# Tuning a nanobody against a phage head-tail adaptor

The target is a phage head-tail adaptor from Paracoccaceae, or possibly one domain of it. The site combines a face of beta strands with neighbouring loops and a short helix.

Target sequence: MIKADFYKPTITKGDYQEDILSWAHQFSSGVKTKTVTFKDILAAQQSVSDVSLLVYCRKNPNTMAIESNWQVELAGDRYEVNGIDANPSNRAEIILYCERVTP

Starting nanobody: QVQLQESGGGLVQAGGSLRLSCAASGSSFHLYAFGWYRQAPGKQRELVAVILSRRTNYADSVKGRFTISRDNAKNTVYLQMDSLRPEDTAVYYCNALFRYSPDLDYWGQGTQVTVSS

Predicted complex (target, then binder):
């Protein structure tokens, strides 16, 4: 189990009425992770830029609120939640399909 | 669970164009990488083109002539084939790989492309 911090995308107005994207911390939770190596049929594809991560969370009111496009921070890296399996074979968990965020 | 159906194949003269379509069923289209492969009689299946979310790559033999694209709203992958040559004659297969499990891939049944001289 490692500590993960979950962030929701939030749009606010700047001083000039422009939309500003920010990331609002929602909760922390212990998670299990699995790095997924995509079979790379692109000869130059590097795992660093396309790191895919499975994140296993215990099902509870906090983790059930997670949506696609939230971000999760764990082990010093930031990931975007691209998909959610809310009904895996282990009904006590949910699975997040995550990709590393590139600046 | 993805089902793939190719279409758009046919007979075309050398120098002509065809556009192949691969319709994918399912609600998780964006979580897949897609590829086009081809197999000519008596030859091994070969990769033609691949697309992740936005990144593409091509076999050297088709670079500059073929373009892979995807339309997430229609759950469809395309292969635009221009400047066709008789050597492009093959059955073309669509392939989907689930990005989060390397052992989950799916294949269509193929569509025949025949390029006459």
């Amino acid at each position: 189990m490692i500590k993960a911090d979950f962030y929701k995308p939030t749009i606010t107005k700047g001083d000039y009425q422009e939309d500003i994207l920010s990331w609002a911390h929602q909760f922390s939770s212990g998670v299990k992770t699995k790095t997924v190596t995509f079979k790379d049929i692109l000869a130059a594809q590097q795992s660093v830029s396309d790191v895919s991560l499975l994140v296993y969370c215990r099902k509870n009111p906090n983790t059930m609120a997670i949506e696609s496009n939230w971000q999760v921070e764990l082990a010093g890296d930031r990931y975007e939640v691209n998909g959610i399996d809310a009904n895996p074979s282990n009904r006590a968990e949910i699975i997040l399909y995550c990709e590393r965020v590139t600046p | 669970q993805v089902q793939l159906q190719e279409s758009g194949g046919g007979l075309v003269q050398a120098g002509g164009s065809l556009r192949l379509s691969c319709a994918a069923s399912g609600s998780s289209f964006h979580l897949y990488a897609f590829g086009w492969y081809r197999q000519a009689p008596g030859k091994q299946r070969e990769l033609v083109a691949v697309i992740l979310s936005r990144r593409t790559n091509y076999a050297d033999s088709v670079k500059g002539r073929f373009t892979i694209s995807r339309d997430n709203a229609k759950n469809t992958v395309y292969l635009q084939m221009d400047s066709l040559r008789p050597e492009d004659t093959a059955v073309y297969y669509c392939n989907a790989l689930f990005r989060y499990s390397p052992d989950l891939d799916y294949w269509g049944q193929g569509t025949q492309v025949t390029v006459s001289s």

Numbering is sequential along each chain, with no antibody scheme applied. All structures and binding changes here are computed predictions, with nothing measured in the lab.

Initially, the nanobody's CDR1 and CDR3 loops cover the strands around target Tyr97, and all three CDRs meet target Phe38. Each trial modifies the incumbent, the best design so far. Substitutions always refer to the binder.

## Trial 1: H30T, L31F and V50L

What do two CDR1 substitutions and one in CDR2 do? Predicted affinity falls sharply, and no reliable pose emerges. Binder His30 had hydrogen-bonded to target Asn82's backbone, Leu31 had packed against target Asn82 and Tyr97, and Val50 against target Ile41. Any of the three changes could be responsible.

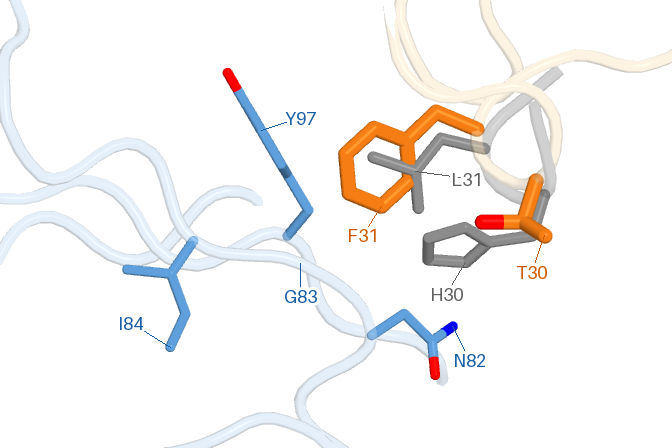
L31F and H30T overlaid on the earlier pose near target Asn82 and Tyr97, with old side chains gray, new ones orange and target residues blue. Throughout, dashed lines are the polar contacts of just the one model drawn; the text goes by what most predictions agree on, which may be fewer bonds.

## Trial 2: V50I and F98Y

How do small additions in CDR2 and CDR3 fare? The variant comes out far behind in the prediction, with its placement uncertain. Binder Val50 and Phe98 had rested on target Ile41 and Tyr97, where an extra methyl or hydroxyl may fit poorly.

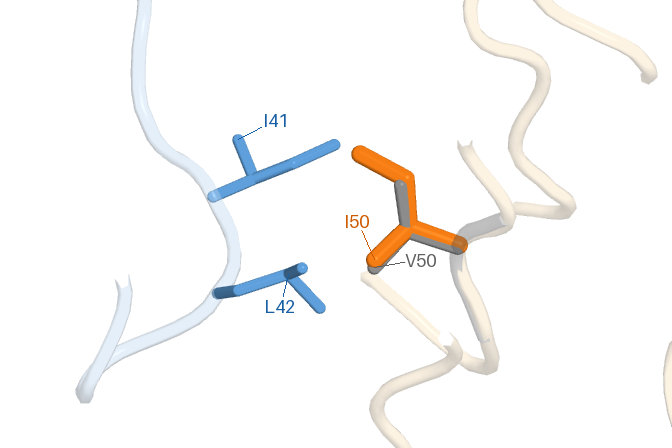
V50I overlaid on the earlier pose near target Ile41 and Leu42.

## Trial 3: L97E, R99P and Y100L

What happens when CDR3 changes in three places? Predicted affinity drops steeply, leaving no dependable model. The substitutions remove binder Arg99's salt bridge partner for target Glu99 and the Tyr100 ring that covered the strands. They also charge a position that had touched hydrophobic target Phe38.

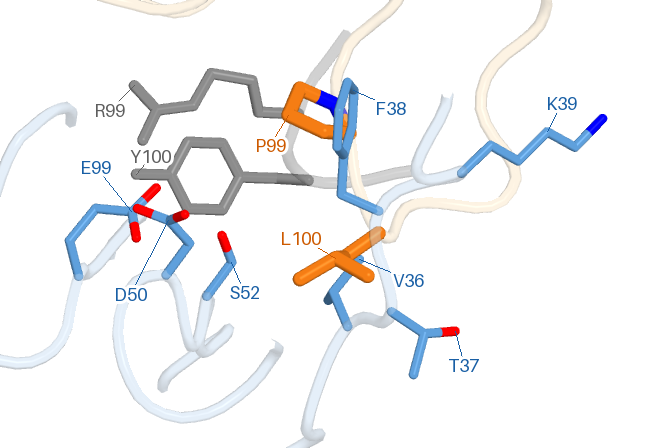
Y100L and R99P overlaid on the earlier pose near target Val36, Ser52 and Glu99.

## Trial 4: R54K

Does exchanging positive side chains in CDR2 matter? The prediction stays about level, and the incumbent remains. Neither arginine nor lysine makes a steady contact here.

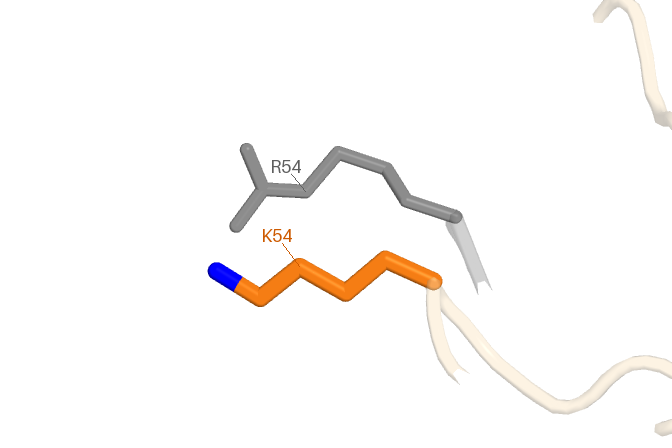
R54K, with no target residue near enough to draw.

## Trial 5: R99T, Y100L and S101T

What about three consecutive CDR3 substitutions? The design lands far behind in the prediction, without a trustworthy pose. Binder Ser101 had no steady contact, so losing Arg99's charge or Tyr100's ring is the likelier explanation.

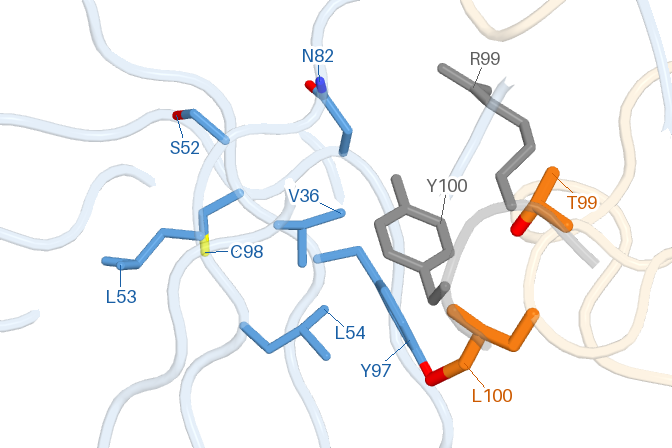
Y100L and R99T near target Ser52, Leu54 and Tyr97.

## Trial 6: A33G, F98K and S101P

How does this mix of CDR1 and CDR3 substitutions perform? Predicted affinity falls a long way, and the pose is unresolved. Binder Ala33 had touched target Phe38, and Phe98 had met target Tyr97. Both hydrophobic side chains are gone, and proline may also distort CDR3.

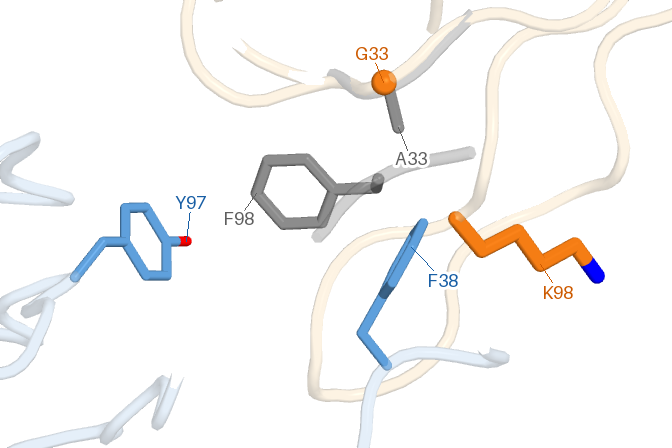
F98K and A33G overlaid on the earlier pose near target Phe38 and Tyr97.

## Trial 7: L52G, N57F and D105E

What follows from two CDR2 substitutions and one in CDR3? The variant comes out ahead in the prediction, and all three carry forward.

The pose shifts. Binder Leu52 had packed against target Phe38, whereas glycine just grazes Val48. Position 57 moves from target Leu42 to Ala44, and the previously unengaged position 105 now brushes target Leu42.

Binder Val50 and Asn95 reach target Gln45, while Ala33 and framework Leu47 lose their contacts. Removing bulk at 52 and adding a ring at 57 may seat CDR2 against the helix, though no substitution is tested alone.

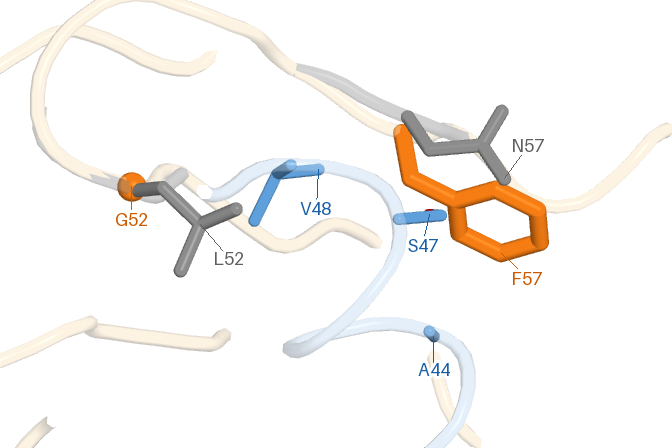
N57F and L52G near target Ala44, Ser47 and Val48, with the old binder overlaid on the new pose.

## Trial 8: L97E and R99Y

What does this CDR3 pair do? Predicted affinity falls heavily, with no credible pose. Binder Leu97 had nestled against target Phe38, Leu42 and Gln45, probably a poor setting for a charge. Tyrosine also cannot replace binder Arg99's salt bridge to target Glu99.

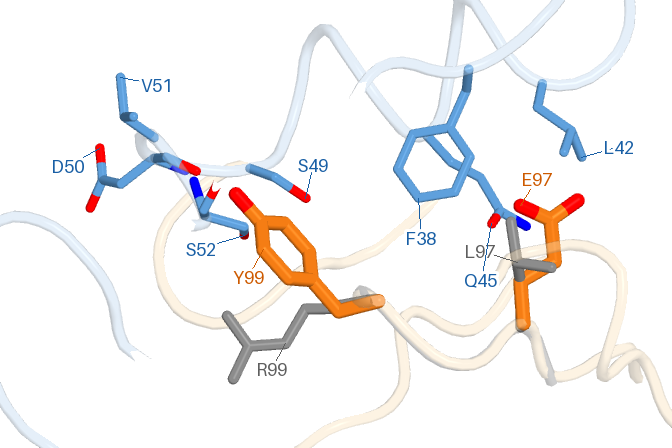
R99Y and L97E overlaid on the earlier pose near target Phe38, Gln45 and Asp50.

## Trial 9: H30N

How does asparagine compare with histidine in CDR1? Predicted affinity rises, and H30N joins the incumbent. The hydrogen bond to target Asn82's backbone persists. Binder Leu31 gains packing against target Gly83 and Tyr97, and Arg55 bonds to target Ser47's backbone.

The smaller side chain may let CDR1 settle closer. Some contacts also vanish, including hydrogen bonds from binder Asn95 to target Gln45 and binder Tyr100 to target Asn82.

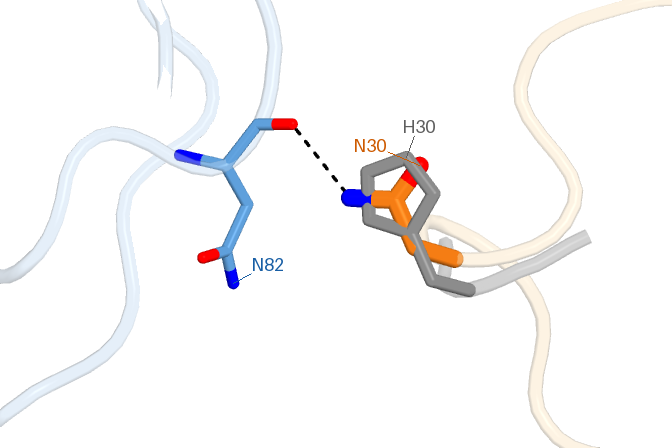
H30N beside target Asn82.

## Trial 10: L97A and P102L

What if one CDR3 side chain shrinks and another grows? The pair finishes far behind in the prediction. Binder Leu97 had packed against target Phe38 and Gln45, but alanine only skims Gln45. Leucine at 102 merely brushes target Thr37 and Phe38, where proline had sat against Phe38. Thinner coverage of that ring plausibly explains the loss.

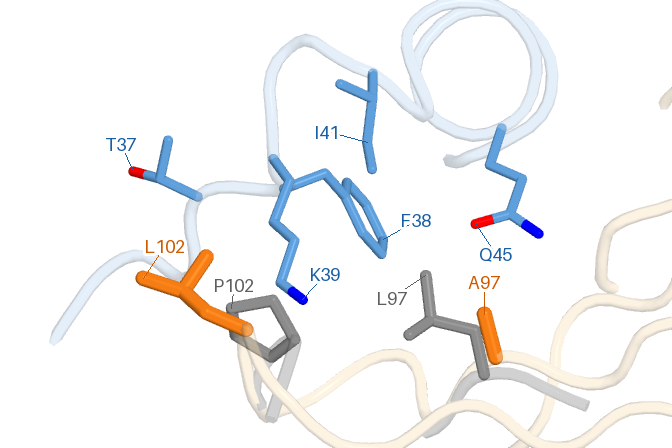
P102L and L97A near target Thr37, Phe38 and Gln45.

## Trial 11: N30K, L31N and S53W

What comes of changing CDR1 and CDR2 together? Predicted affinity plunges, and no convincing pose remains. Binder Asn30 and Leu31 had held the patch around target Asn82, while Ser53 had hydrogen-bonded to target Glu99. Lost hydrophobic packing or tryptophan's bulk could each contribute.

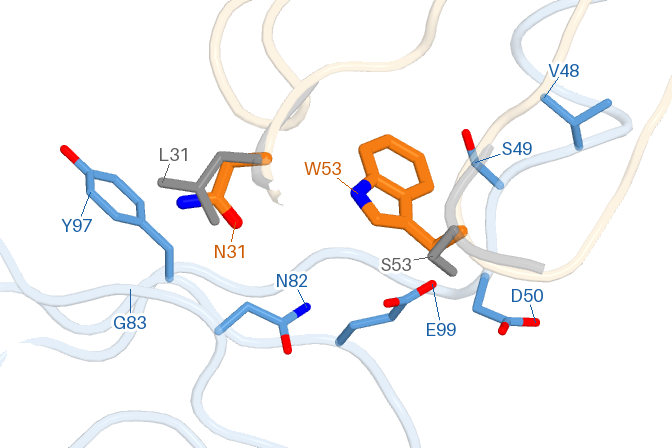
L31N and S53W overlaid on the earlier pose near target Ser49, Tyr97 and Glu99.

## Trial 12: G35T and R54K

How does R54K fare alongside a CDR1 substitution? This variant comes out ahead in the prediction and becomes the incumbent. Binder Thr35 hydrogen-bonds to target Gln45, where glycine had no steady contact.

Binder Arg54 had by now formed salt bridges with target Asp50 and Glu99. Lysine keeps the first, packs against Glu99 and bonds backbone to backbone with target Val48. Binder Ser53 also gains hydrogen bonds to target Ser49. Because R54K's earlier test used a different pose, the credit cannot be divided.

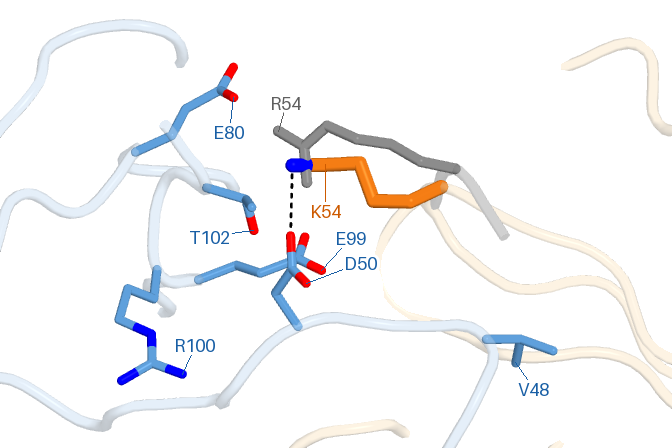
R54K near target Val48, Asp50 and Glu99.

## Trial 13: K54I

What does a hydrophobic residue do at this CDR2 position? Predicted affinity falls. Isoleucine loses all of lysine's steady contacts, and binder Ser53 and Arg55 shed hydrogen bonds to target Ser49 and Val48. In this pose, a positive charge near target Asp50 seems to secure the loop.

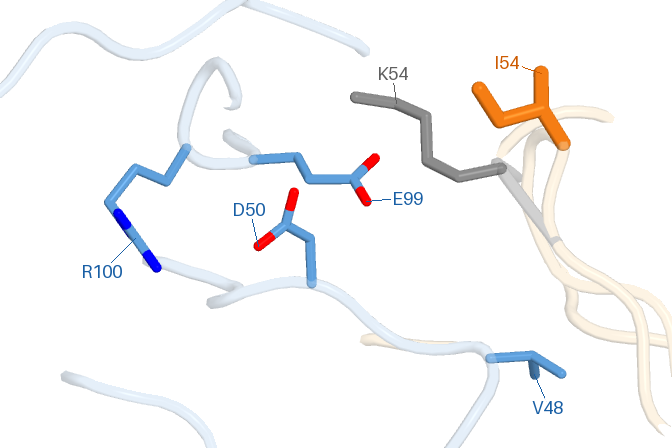
K54I near target Val48, Asp50 and Glu99.

## Trial 14: P102L

How does this CDR3 substitution perform alone? It comes out behind in the prediction. Leucine still packs against target Phe38, yet CDR2 loses hydrogen bonds to target Val48 and Ser49. Proline's rigidity may help position the whole binder.

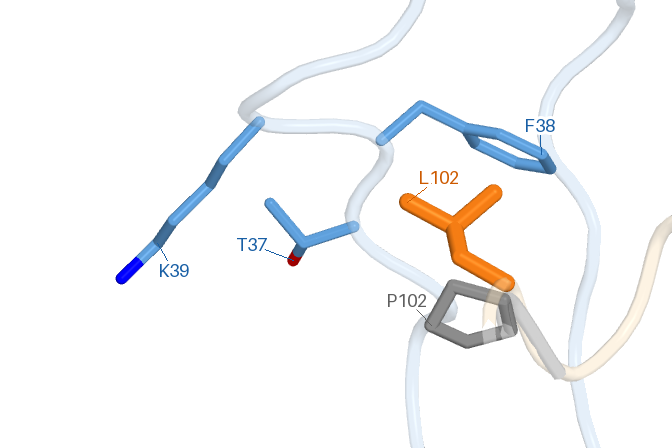
P102L near target Thr37, Phe38 and Lys39.

## Trial 15: T35Y

What about a larger hydroxyl-bearing residue in CDR1? Predicted affinity declines. Tyrosine keeps the hydrogen bond to target Gln45 and adds packing there, but binder Val50 loses target Ala44 and Gln45. The ring may prop the surfaces apart.

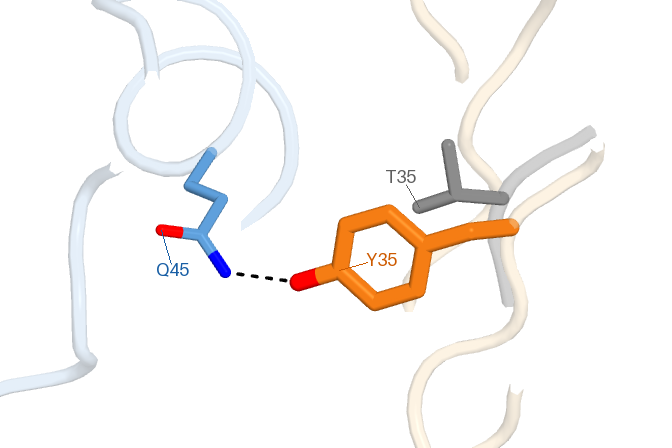
T35Y beside target Gln45.

## Trial 16: G52R and F57A

What happens when bulk moves within CDR2? The variant falls far behind in the prediction. Binder Gly52 had grazed target Val48 and Ser49, whereas arginine reaches Phe38 and forms a salt bridge with Asp50. Alanine at 57 loses the ring's packing against target Ala44.

The pose shifts, restoring the starting contacts of binder Ala33 and Leu47 while Thr35 and Val50 lose target Gln45. The new salt bridge apparently cannot compensate for the weakened helix contacts.

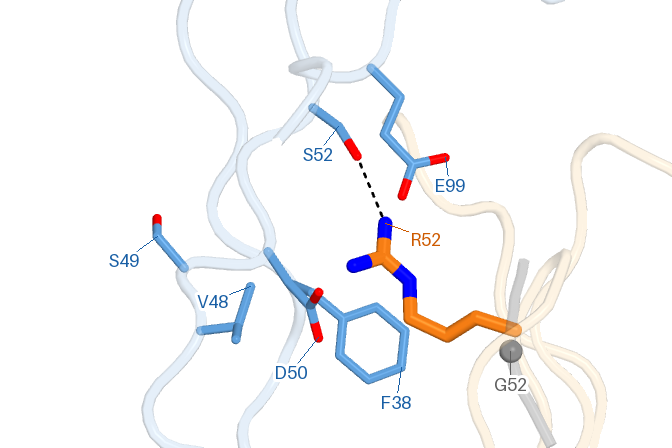
G52R near target Phe38, Val48 and Asp50.

## Trial 17: V50I, G52S and Y100F

How do three modest changes in CDR2 and CDR3 add up? Predicted affinity goes down. Isoleucine keeps valine's helix contacts, and serine adds a hydrogen bond to target Val48's backbone. Phenylalanine still covers the strands but lacks tyrosine's bond to target Cys98's backbone.

Binder Thr35 and Ser53 also lose their bonds to target Gln45 and Ser49. These polar losses may outweigh the gains.

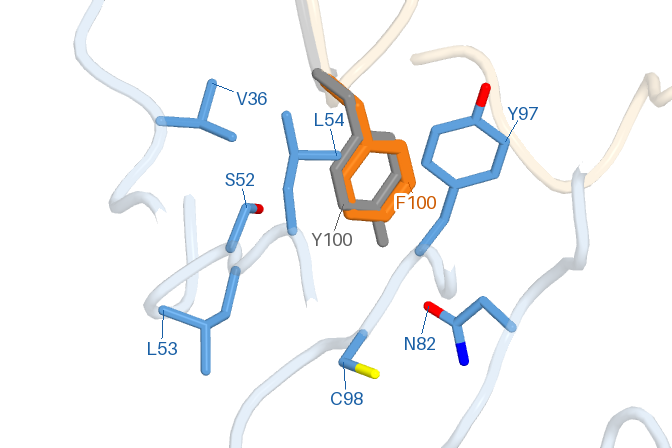
Y100F near target Leu54, Tyr97 and Cys98.

## Trial 18: S53D and P102I

What do an acid in CDR2 and a branched residue in CDR3 do? The prediction puts them far behind. Isoleucine still meets target Phe38, but aspartate loses serine's bonds to target Ser49 and Glu99, and neighbouring backbone bonds disappear. Repulsion from target Asp50 and Glu99 is plausible, though losing proline may contribute.

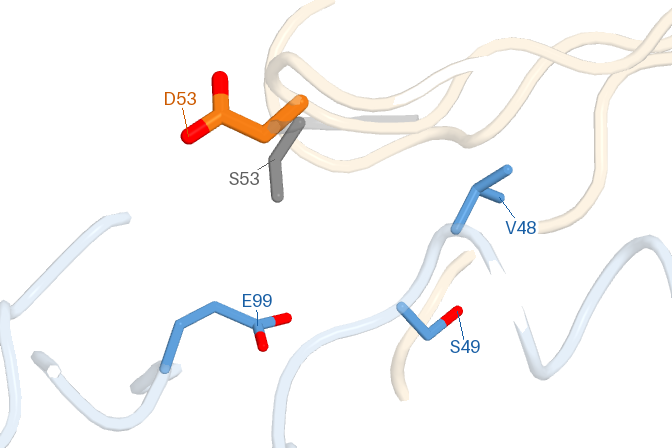
S53D near target Val48, Ser49 and Glu99.

## Trial 19: L31F

How does this CDR1 substitution fare alone? Predicted affinity falls sharply, with no reliable pose. Binder Leu31 had fitted against target Asn82, Gly83 and Tyr97, where a rigid ring is probably too large.

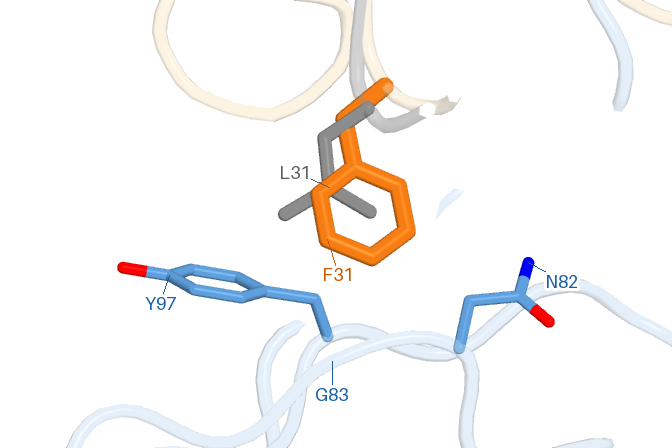
L31F overlaid on the earlier pose near target Asn82, Gly83 and Tyr97.

## The resulting design

The best design comes from trial 12 and carries H30N, G35T, L52G, R54K, N57F and D105E. It stands far ahead of the start in the prediction, with a moderately confident interface.

Final sequence: QVQLQESGGGLVQAGGSLRLSCAASGSSFNLYAFTWYRQAPGKQRELVAVIGSKRTFYADSVKGRFTISRDNAKNTVYLQMDSLRPEDTAVYYCNALFRYSPDLEYWGQGTQVTVSS

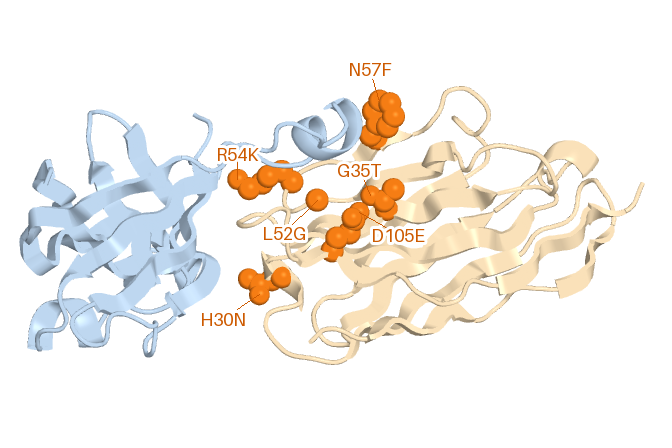
The final complex, with the target pale blue, the binder pale orange and changed side chains as orange spheres.

## What this target wants

On the strands, the predictions favor binder Asn30 and Leu31 near target Asn82, Phe98 and Tyr100 against target Tyr97, and Arg99 opposite target Glu99. Target Phe38 suits binder Leu97 and Pro102.

Along the helix, they favor compact Thr35 and Val50, with Gly52 and aromatic Phe57 as a combination. Beside target Ser49 and Asp50, they favor small, polar Ser53 followed by positive Lys54 and Arg55.

Single substitutions argue against phenylalanine at 31, tyrosine at 35, isoleucine at 54 and leucine at 102. Combined trials suggest, less firmly, avoiding acids at 53 and 97, bulk at 52, and the loss of Arg99 or Tyr100.